# Mutations in a minibinder against restriction endonuclease subunit R

The binder covered a surface formed by the edge of a β-strand, a neighbouring helix and the surrounding loops of a bacterial restriction endonuclease subunit R, possibly represented here by a single domain. All structures were modelled, and every effect on binding was a prediction drawn from them, not a measurement.

Target sequence: MNLADILKDSNYKLSQFTAAEIEQLEQSITLKATKSGEVPYIVCLVRQKAIKLTPEEAIRQLYLQALNKRLHYPLSRIEVEYGVNFGREVKRADIVVMDKDRPNTVYMLVELKKPKLKDGKDQLRSYCNATGAPNY

Starting binder, 91 residues: QEERGREQKIKFPLEGGDKTLYIELSIRDEEDDGERYIIITIRIYEEDDDDYLELEITFIFPDGSPSDSELKEDIKAALFLLNLALRFFRQ

Initially, the binder's fourth strand paired with target residues Y107 to K113, while its helix lay against target Y63 to L71 and the loop around Q16. Each design was made from, and compared with, the best one so far, called the incumbent. All mutations were in the binder.

## Design 1: E54A+D74E

With E54A+D74E in place, predicted binding was about the same as for the starting design. Strand residue E54 had paired with target K113 through the backbone, and helix residue D74 had hydrogen-bonded to target Y107. The variant could not be placed reliably, so the fate of these contacts was unknown. It was not kept.

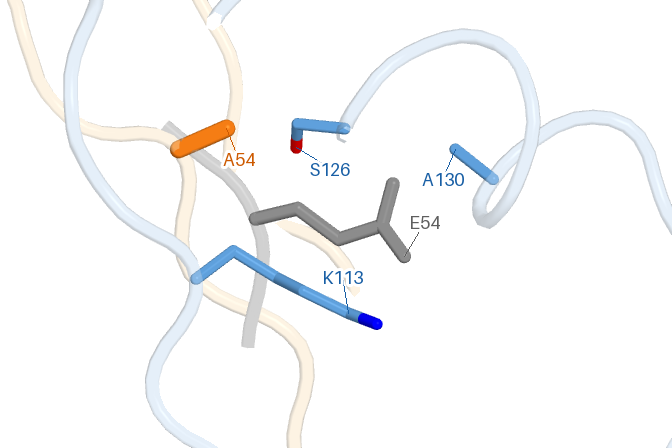
E54A near target K113, S126 and A130, overlaid on the earlier pose, with the old side chain gray, the new one orange and target residues blue. Each close-up shows one of several predicted models, with close polar atoms joined by dashes; some don't hold up in repeat predictions, and the text doesn't count them.

## Design 2: I39V+F80E

The predicted consequence of I39V+F80E was preserved binding. On the helix, F80 had rested against target A66, R70 and L71; in a shifted pose, E80 still touched L71 and formed a salt bridge with R70. Charge pairing may have compensated for the missing ring. In the third strand, V39 lost a marginal contact with target F86. The incumbent stayed.

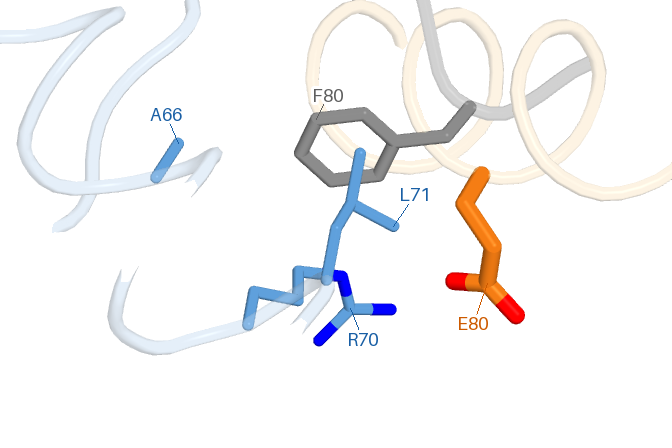
F80E beside target A66, R70 and L71.

## Design 3: P62I+F80A

When the binder carried P62I+F80A, its predicted affinity held steady. Loop residue 62 lost its contacts with target R102 and T105, and A80 reached only target L71. The pose shifted, bringing binder F61 against target Y107. Neither the proline nor the ring at 80 appeared essential, but neither mutation was retained.

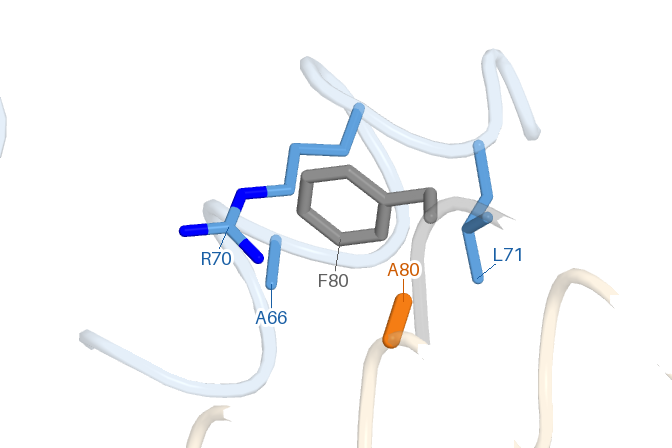
F80A with target A66, R70 and L71.

## Design 4: E2V

Computed against the incumbent, E2V came out flat for binding. E2 lay in the N-terminal loop without lasting target contact, so it probably had little to lose. The variant's placement was uncertain, and it was set aside.

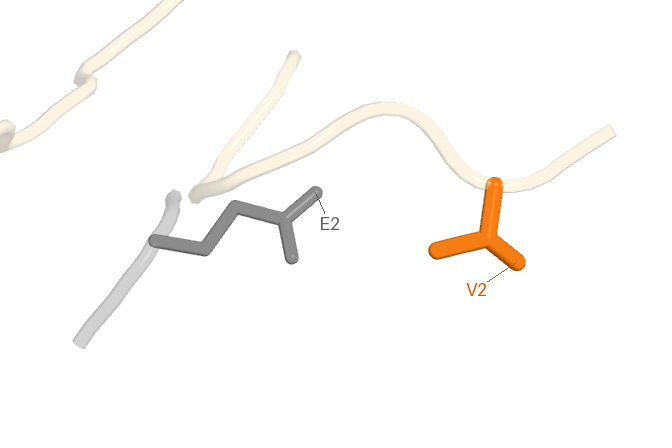
E2V overlaid on the earlier pose, with no target residue near enough to draw.

## Design 5: I57M+F59I

Here I57M+F59I lowered predicted binding. Both positions lay in the pairing strand, where I57 had touched target M108 and F59 had covered target Y107 and M108. No dependable pose emerged. A more flexible chain at 57, a smaller one at 59, or both may have fitted this hydrophobic patch poorly. The pair was rejected.

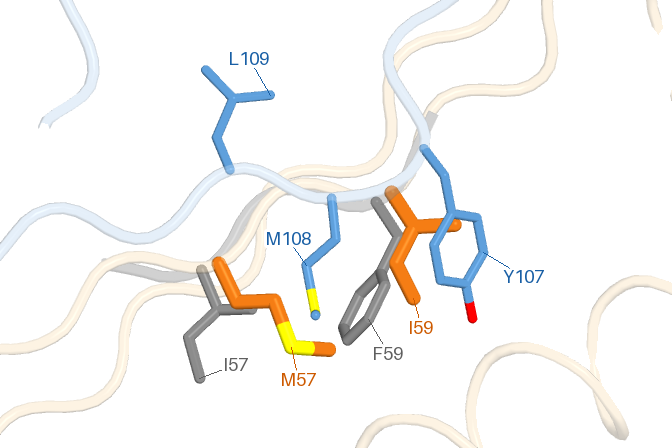
I57M+F59I beside target Y107, M108 and L109.

## Design 6: D51F

The binder was altered by D51F. Its modelled grip stayed about as it was. Loop residue D51 had formed a salt bridge with target K116, whereas F51 leaned on P115 and K116 in a shifted pose. Nonpolar contact apparently substituted for the charge pair, and the incumbent remained.

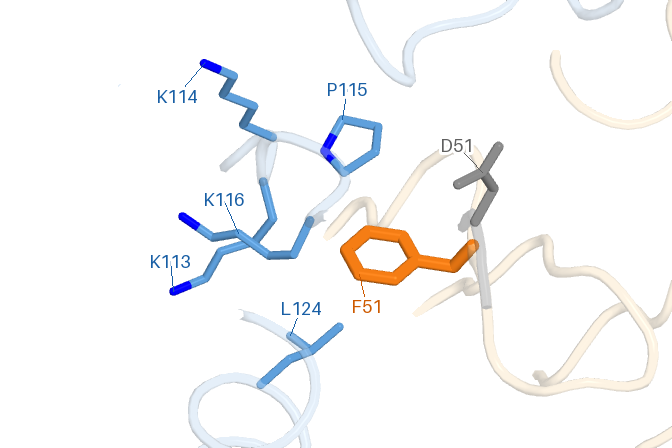
D51F near target K113, P115 and K116, with the old binder overlaid on the new pose.

## Design 7: F59V+K76E

With F59V+K76E in place, predicted binding was weaker than for the incumbent. Valine removed the ring that had covered target Y107 and M108, and glutamate reversed the charge of a helix residue touching target L71. The pose was unresolved and the pair was dropped. Together with design 5, this suggested that position 59 needed its ring, although it was never mutated alone.

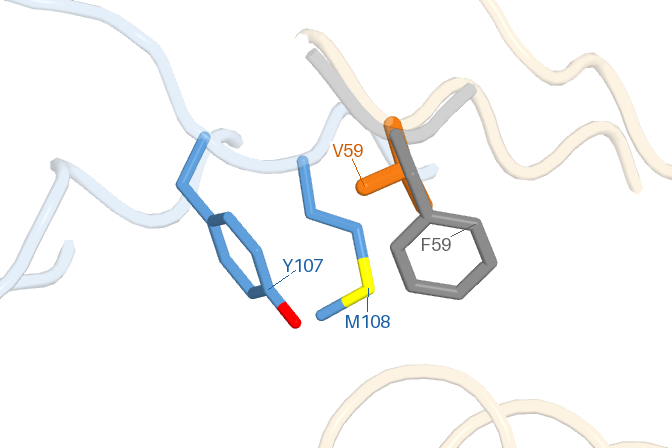
F59V beside target Y107 and M108.

## Design 8: L55I+K76R+F88Y

The predicted consequence of L55I+K76R+F88Y was strengthened binding. In the pairing strand, L55 had only grazed the target, whereas I55 met target Y63 and L112. R76 kept the contact with target L71. Near the helix end, Y88 retained target K13 and Q16, left P115 and gained a hydrogen bond from its backbone to S15.

The pose shifted, and binder L84 picked up target Q16 and F17. Closer seating of both strand and helix may have explained the gain, but no mutation could be credited individually. This design became the incumbent.

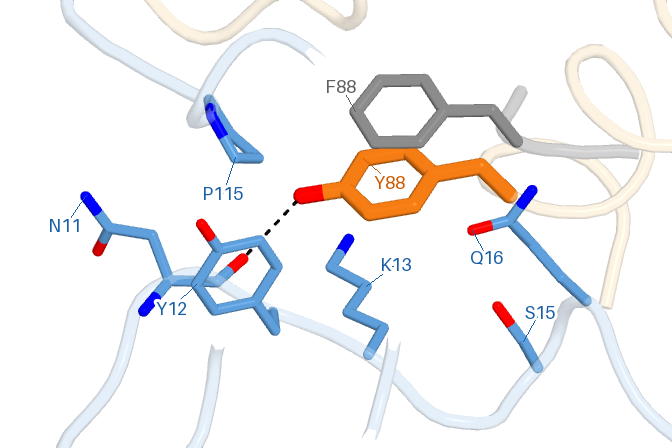
F88Y among target N11, K13, S15, Q16 and P115.

## Design 9: D49K+I60V

When the binder carried D49K+I60V, its predicted affinity rose. Loop position 49 had no persistent target contact with either charge. In the pairing strand, V60 kept the backbone bond to target Y107 and the contact with V106 but no longer reached L109. The contacts did not explain the improvement. Both mutations were carried forward.

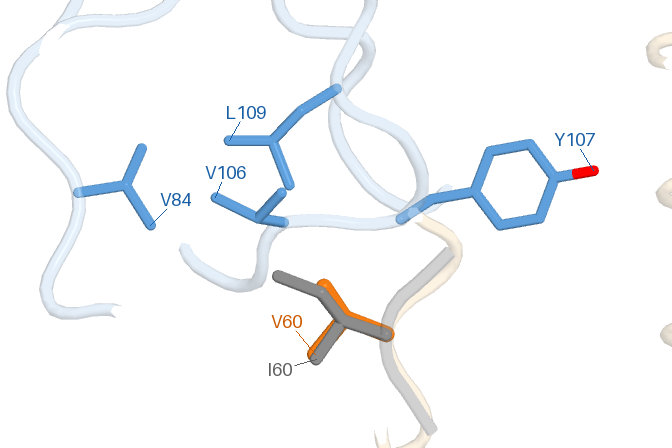
I60V near target V106, Y107 and L109.

## Design 10: Y52W+R87T

Computed against the incumbent, Y52W+R87T came out strongly negative for binding. Loop residue Y52 had touched target P115, and helix residue R87 had touched target Q16 while lying near the like charge of R70. No reliable complex was obtained. Tryptophan may have crowded the loop, or β-branched threonine may have disturbed the helix. Neither was kept.

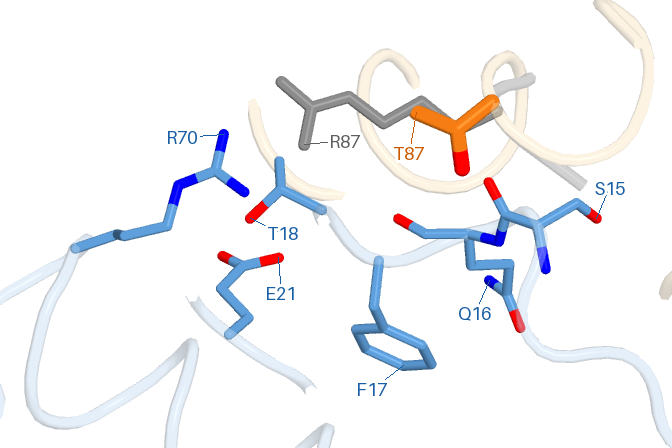
R87T overlaid on the earlier pose, near target S15, Q16, E21 and R70.

## Design 11: L84V

Here L84V sharply lowered predicted binding and was rejected. Helix residue L84 had nestled among target Q16, F17 and Y63, with its backbone hydrogen-bonded to Q16. V84 touched the same residues but lost that bond. Shorter and less suited to a helix, valine probably seated this segment less well. As a lone mutation, it showed how sensitive the position was.

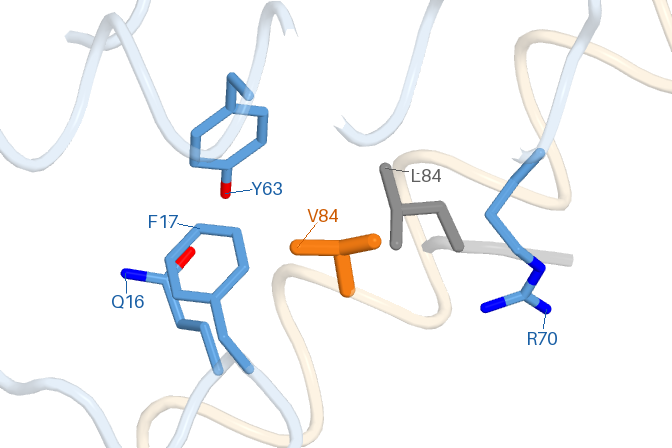
L84V among target Q16, F17, Y63 and R70.

## Design 12: E2K+Y88K

The binder was altered by E2K+Y88K. Its modelled grip loosened greatly, and no trustworthy pose remained. Position 2 had been away from the interface, making Y88K the likelier cause: it removed a ring lying against target K13 and Q16 and put a positive charge where K13 could repel it. The incumbent stood.

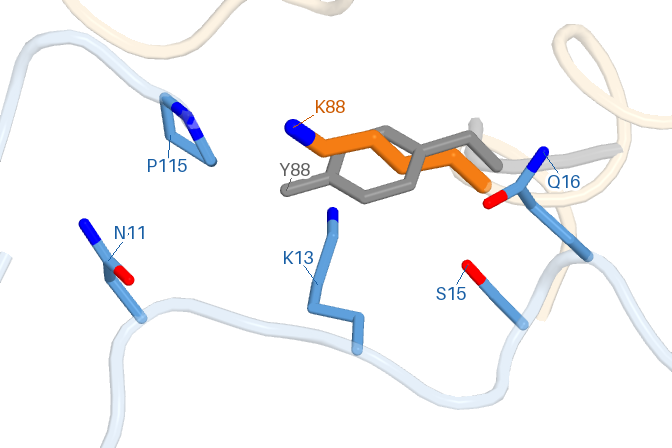
Y88K overlaid on the earlier pose, near target K13, S15, Q16 and P115.

## Design 13: L84P+R87M

With L84P+R87M in place, predicted binding was weaker than for the incumbent. The pose shifted, and P84 touched target T18 and R70 instead of Q16, F17 and Y63. M87 lost the arginine's contact with target Q16. Proline cannot donate a helical backbone hydrogen bond and may have distorted this segment. The pair was discarded.

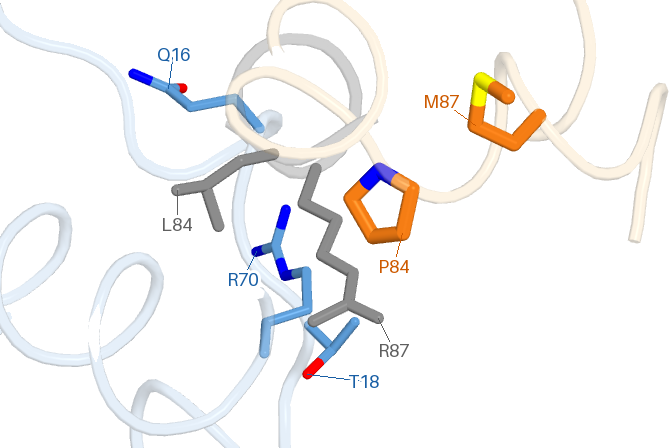
L84P+R87M near target Q16, T18 and R70, with the old binder overlaid on the new pose.

## Design 14: D51V+L84G

The predicted consequence of D51V+L84G was weakened binding. G84 only brushed target Q16, leaving F17 and Y63 behind. In a shifted pose, position 51 exchanged its salt bridge, by then with target K13, for a backbone bond to K116, and its loop gained contacts with target L117 and K118. Loss of the leucine probably outweighed these gains, and the design was not kept.

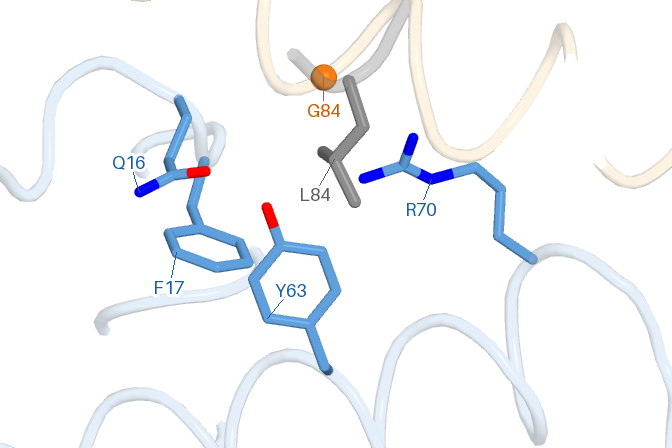
L84G with target Q16, F17, Y63 and R70.

## Design 15: I55N+Y88D+F89T

When the binder carried I55N+Y88D+F89T, its predicted affinity fell steeply. Small polar residues replaced I55, which had met target Y63 and L112, and Y88, which had met target K13 and Q16. Helix residue F89 had made no stable target contact. Lost nonpolar surface was a plausible cause, but with the pose undetermined the effects could not be separated. None was retained.

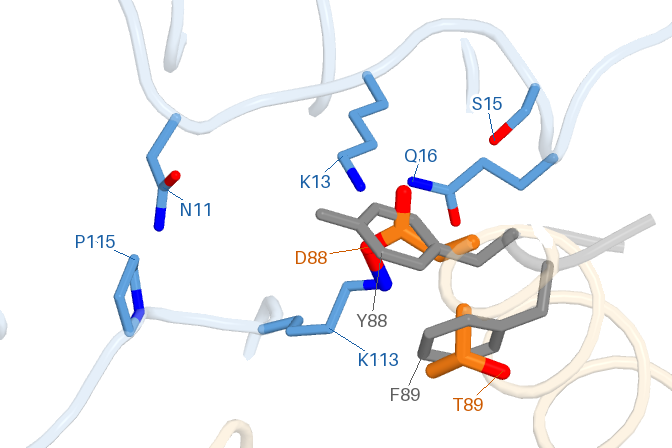
Y88D+F89T near target K13, Q16, K113 and P115.

## Design 16: D32H+I55H+F80W

Computed against the incumbent, D32H+I55H+F80W came out strongly negative for binding. D32, in the second strand, had touched target G87. Polar histidine may have suited the Y63 and L112 surface of the target poorly at 55, as asparagine may have. Although smaller residues had been tolerated at 80, tryptophan might have crowded the target helix. No credible pose was available to decide, and the incumbent stayed.

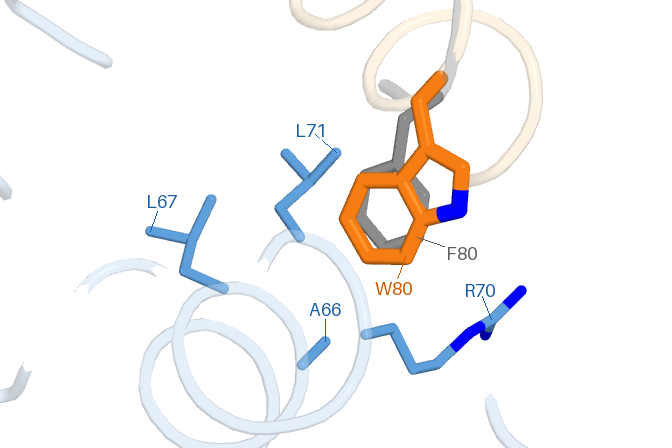
F80W overlaid on the earlier pose, beside target A66, L67, R70 and L71.

## Design 17: D32Y+D50P

Here D32Y+D50P raised predicted binding. Y32 kept the contact with target G87 and also reached F86. Loop residue D50 had been unengaged, whereas P50 lay against target L117 and formed a backbone bond with K118. Binder Y52 gained a backbone bond with target K116, and binder Y45 met K118, although E54 lost a salt bridge to target K113.

Proline may have stiffened the loop into a shape that extended the pairing, but its contribution was not separated from the tyrosine's. Both entered the incumbent.

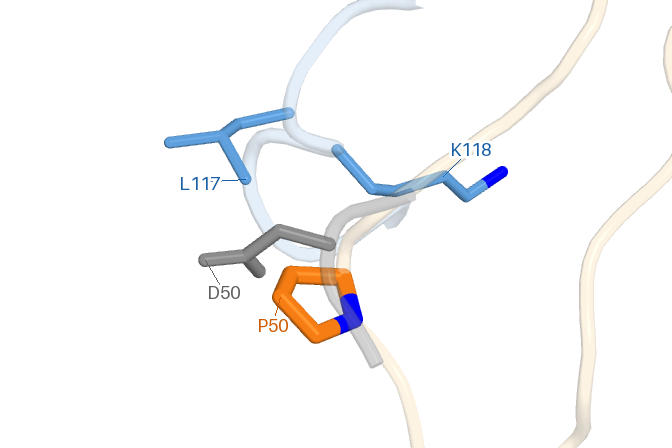
D50P beside target L117 and K118, with the old binder overlaid on the new pose.

## Design 18: R87G

The binder was altered by R87G. Its modelled grip tightened. G87 gave up the arginine's contacts with target Q16, including a hydrogen bond, but kept the backbone bond to S15. Binder Y88 now reached target N11, and binder R90 hydrogen-bonded to the backbone of target S15. Removing the side chain may have let the helix end settle against this loop, which threonine and methionine would not necessarily have allowed. R87G was carried forward.

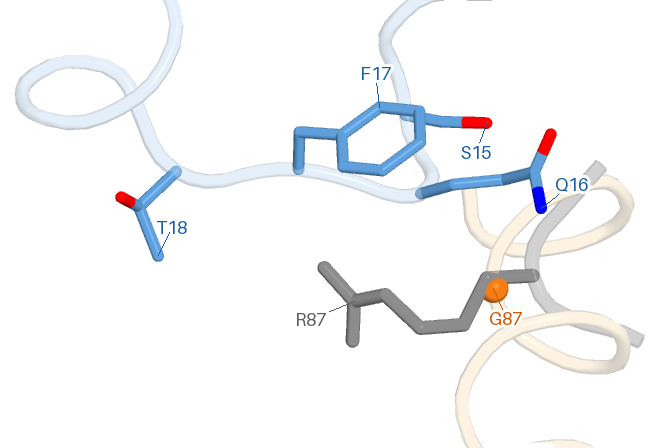
R87G beside target S15, Q16, F17 and T18.

## Design 19: L82H+L84M

With L82H+L84M in place, predicted binding was far weaker than for the incumbent. M84 kept target F17 and Y63 and reached A66 and R70, but lost Q16 and the backbone bond to it. Binder Y88 also lost its bond to target S15. Methionine may have displaced the helix end, though H82, which like L82 stayed clear of the target, could have disturbed the binder's fold. The pair was rejected.

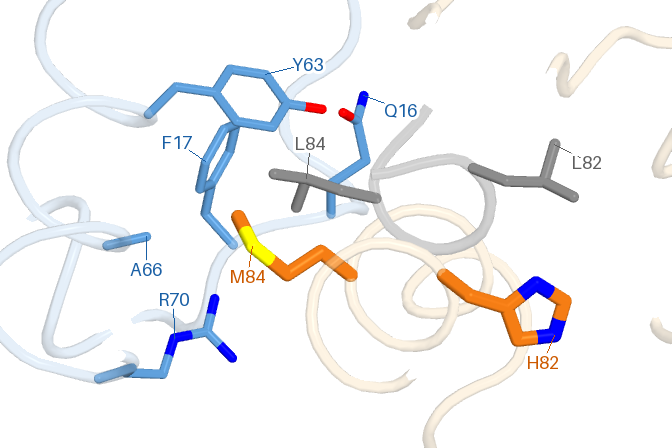
L82H+L84M with target Q16, F17, Y63, A66 and R70.

## Final design

The best design overall was design 18, carrying D32Y+D49K+D50P+L55I+I60V+K76R+R87G+F88Y. Its predicted binding was far stronger than at the start, and its interface was modelled with confidence.

Final binder: QEERGREQKIKFPLEGGDKTLYIELSIRDEEYDGERYIIITIRIYEEDKPDYLEIEITFVFPDGSPSDSELKEDIRAALFLLNLALGYFRQ

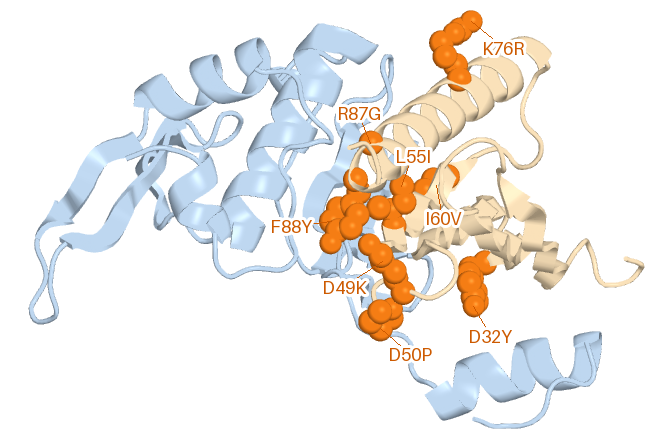
The final complex, with the target pale blue, the binder pale orange and side chains that differ from the start as orange spheres.

## What the predictions favored

The predictions favored a binder strand paired by its backbone with the target's, through V60, T58, E56 and E54 opposite target Y107, L109, E111 and K113. Y52 and P50 extended this pairing to target K116 and K118. Hydrophobic I57 and aromatic F59 covered the patch around target M108, while binder Y37 and I39 met target F86. Designs with polar residues at 55 fared badly, although I55 was not among the final model's contacts.

On the binder helix, leucine at 84, against target Q16, F17 and Y63, was the clearest preference: every design replacing it lost predicted affinity and the backbone bond to Q16. Glycine was favored over arginine at 87, and an aromatic ring at 88 suited the target loop from N11 to Q16. Positions 51 and 80 were more permissive, the latter accepting alanine or glutamate.

The models argued against replacing L84, shrinking F59, making 55 polar or putting a charge at 88. The last three cautions rested on combined mutations and were correspondingly less certain.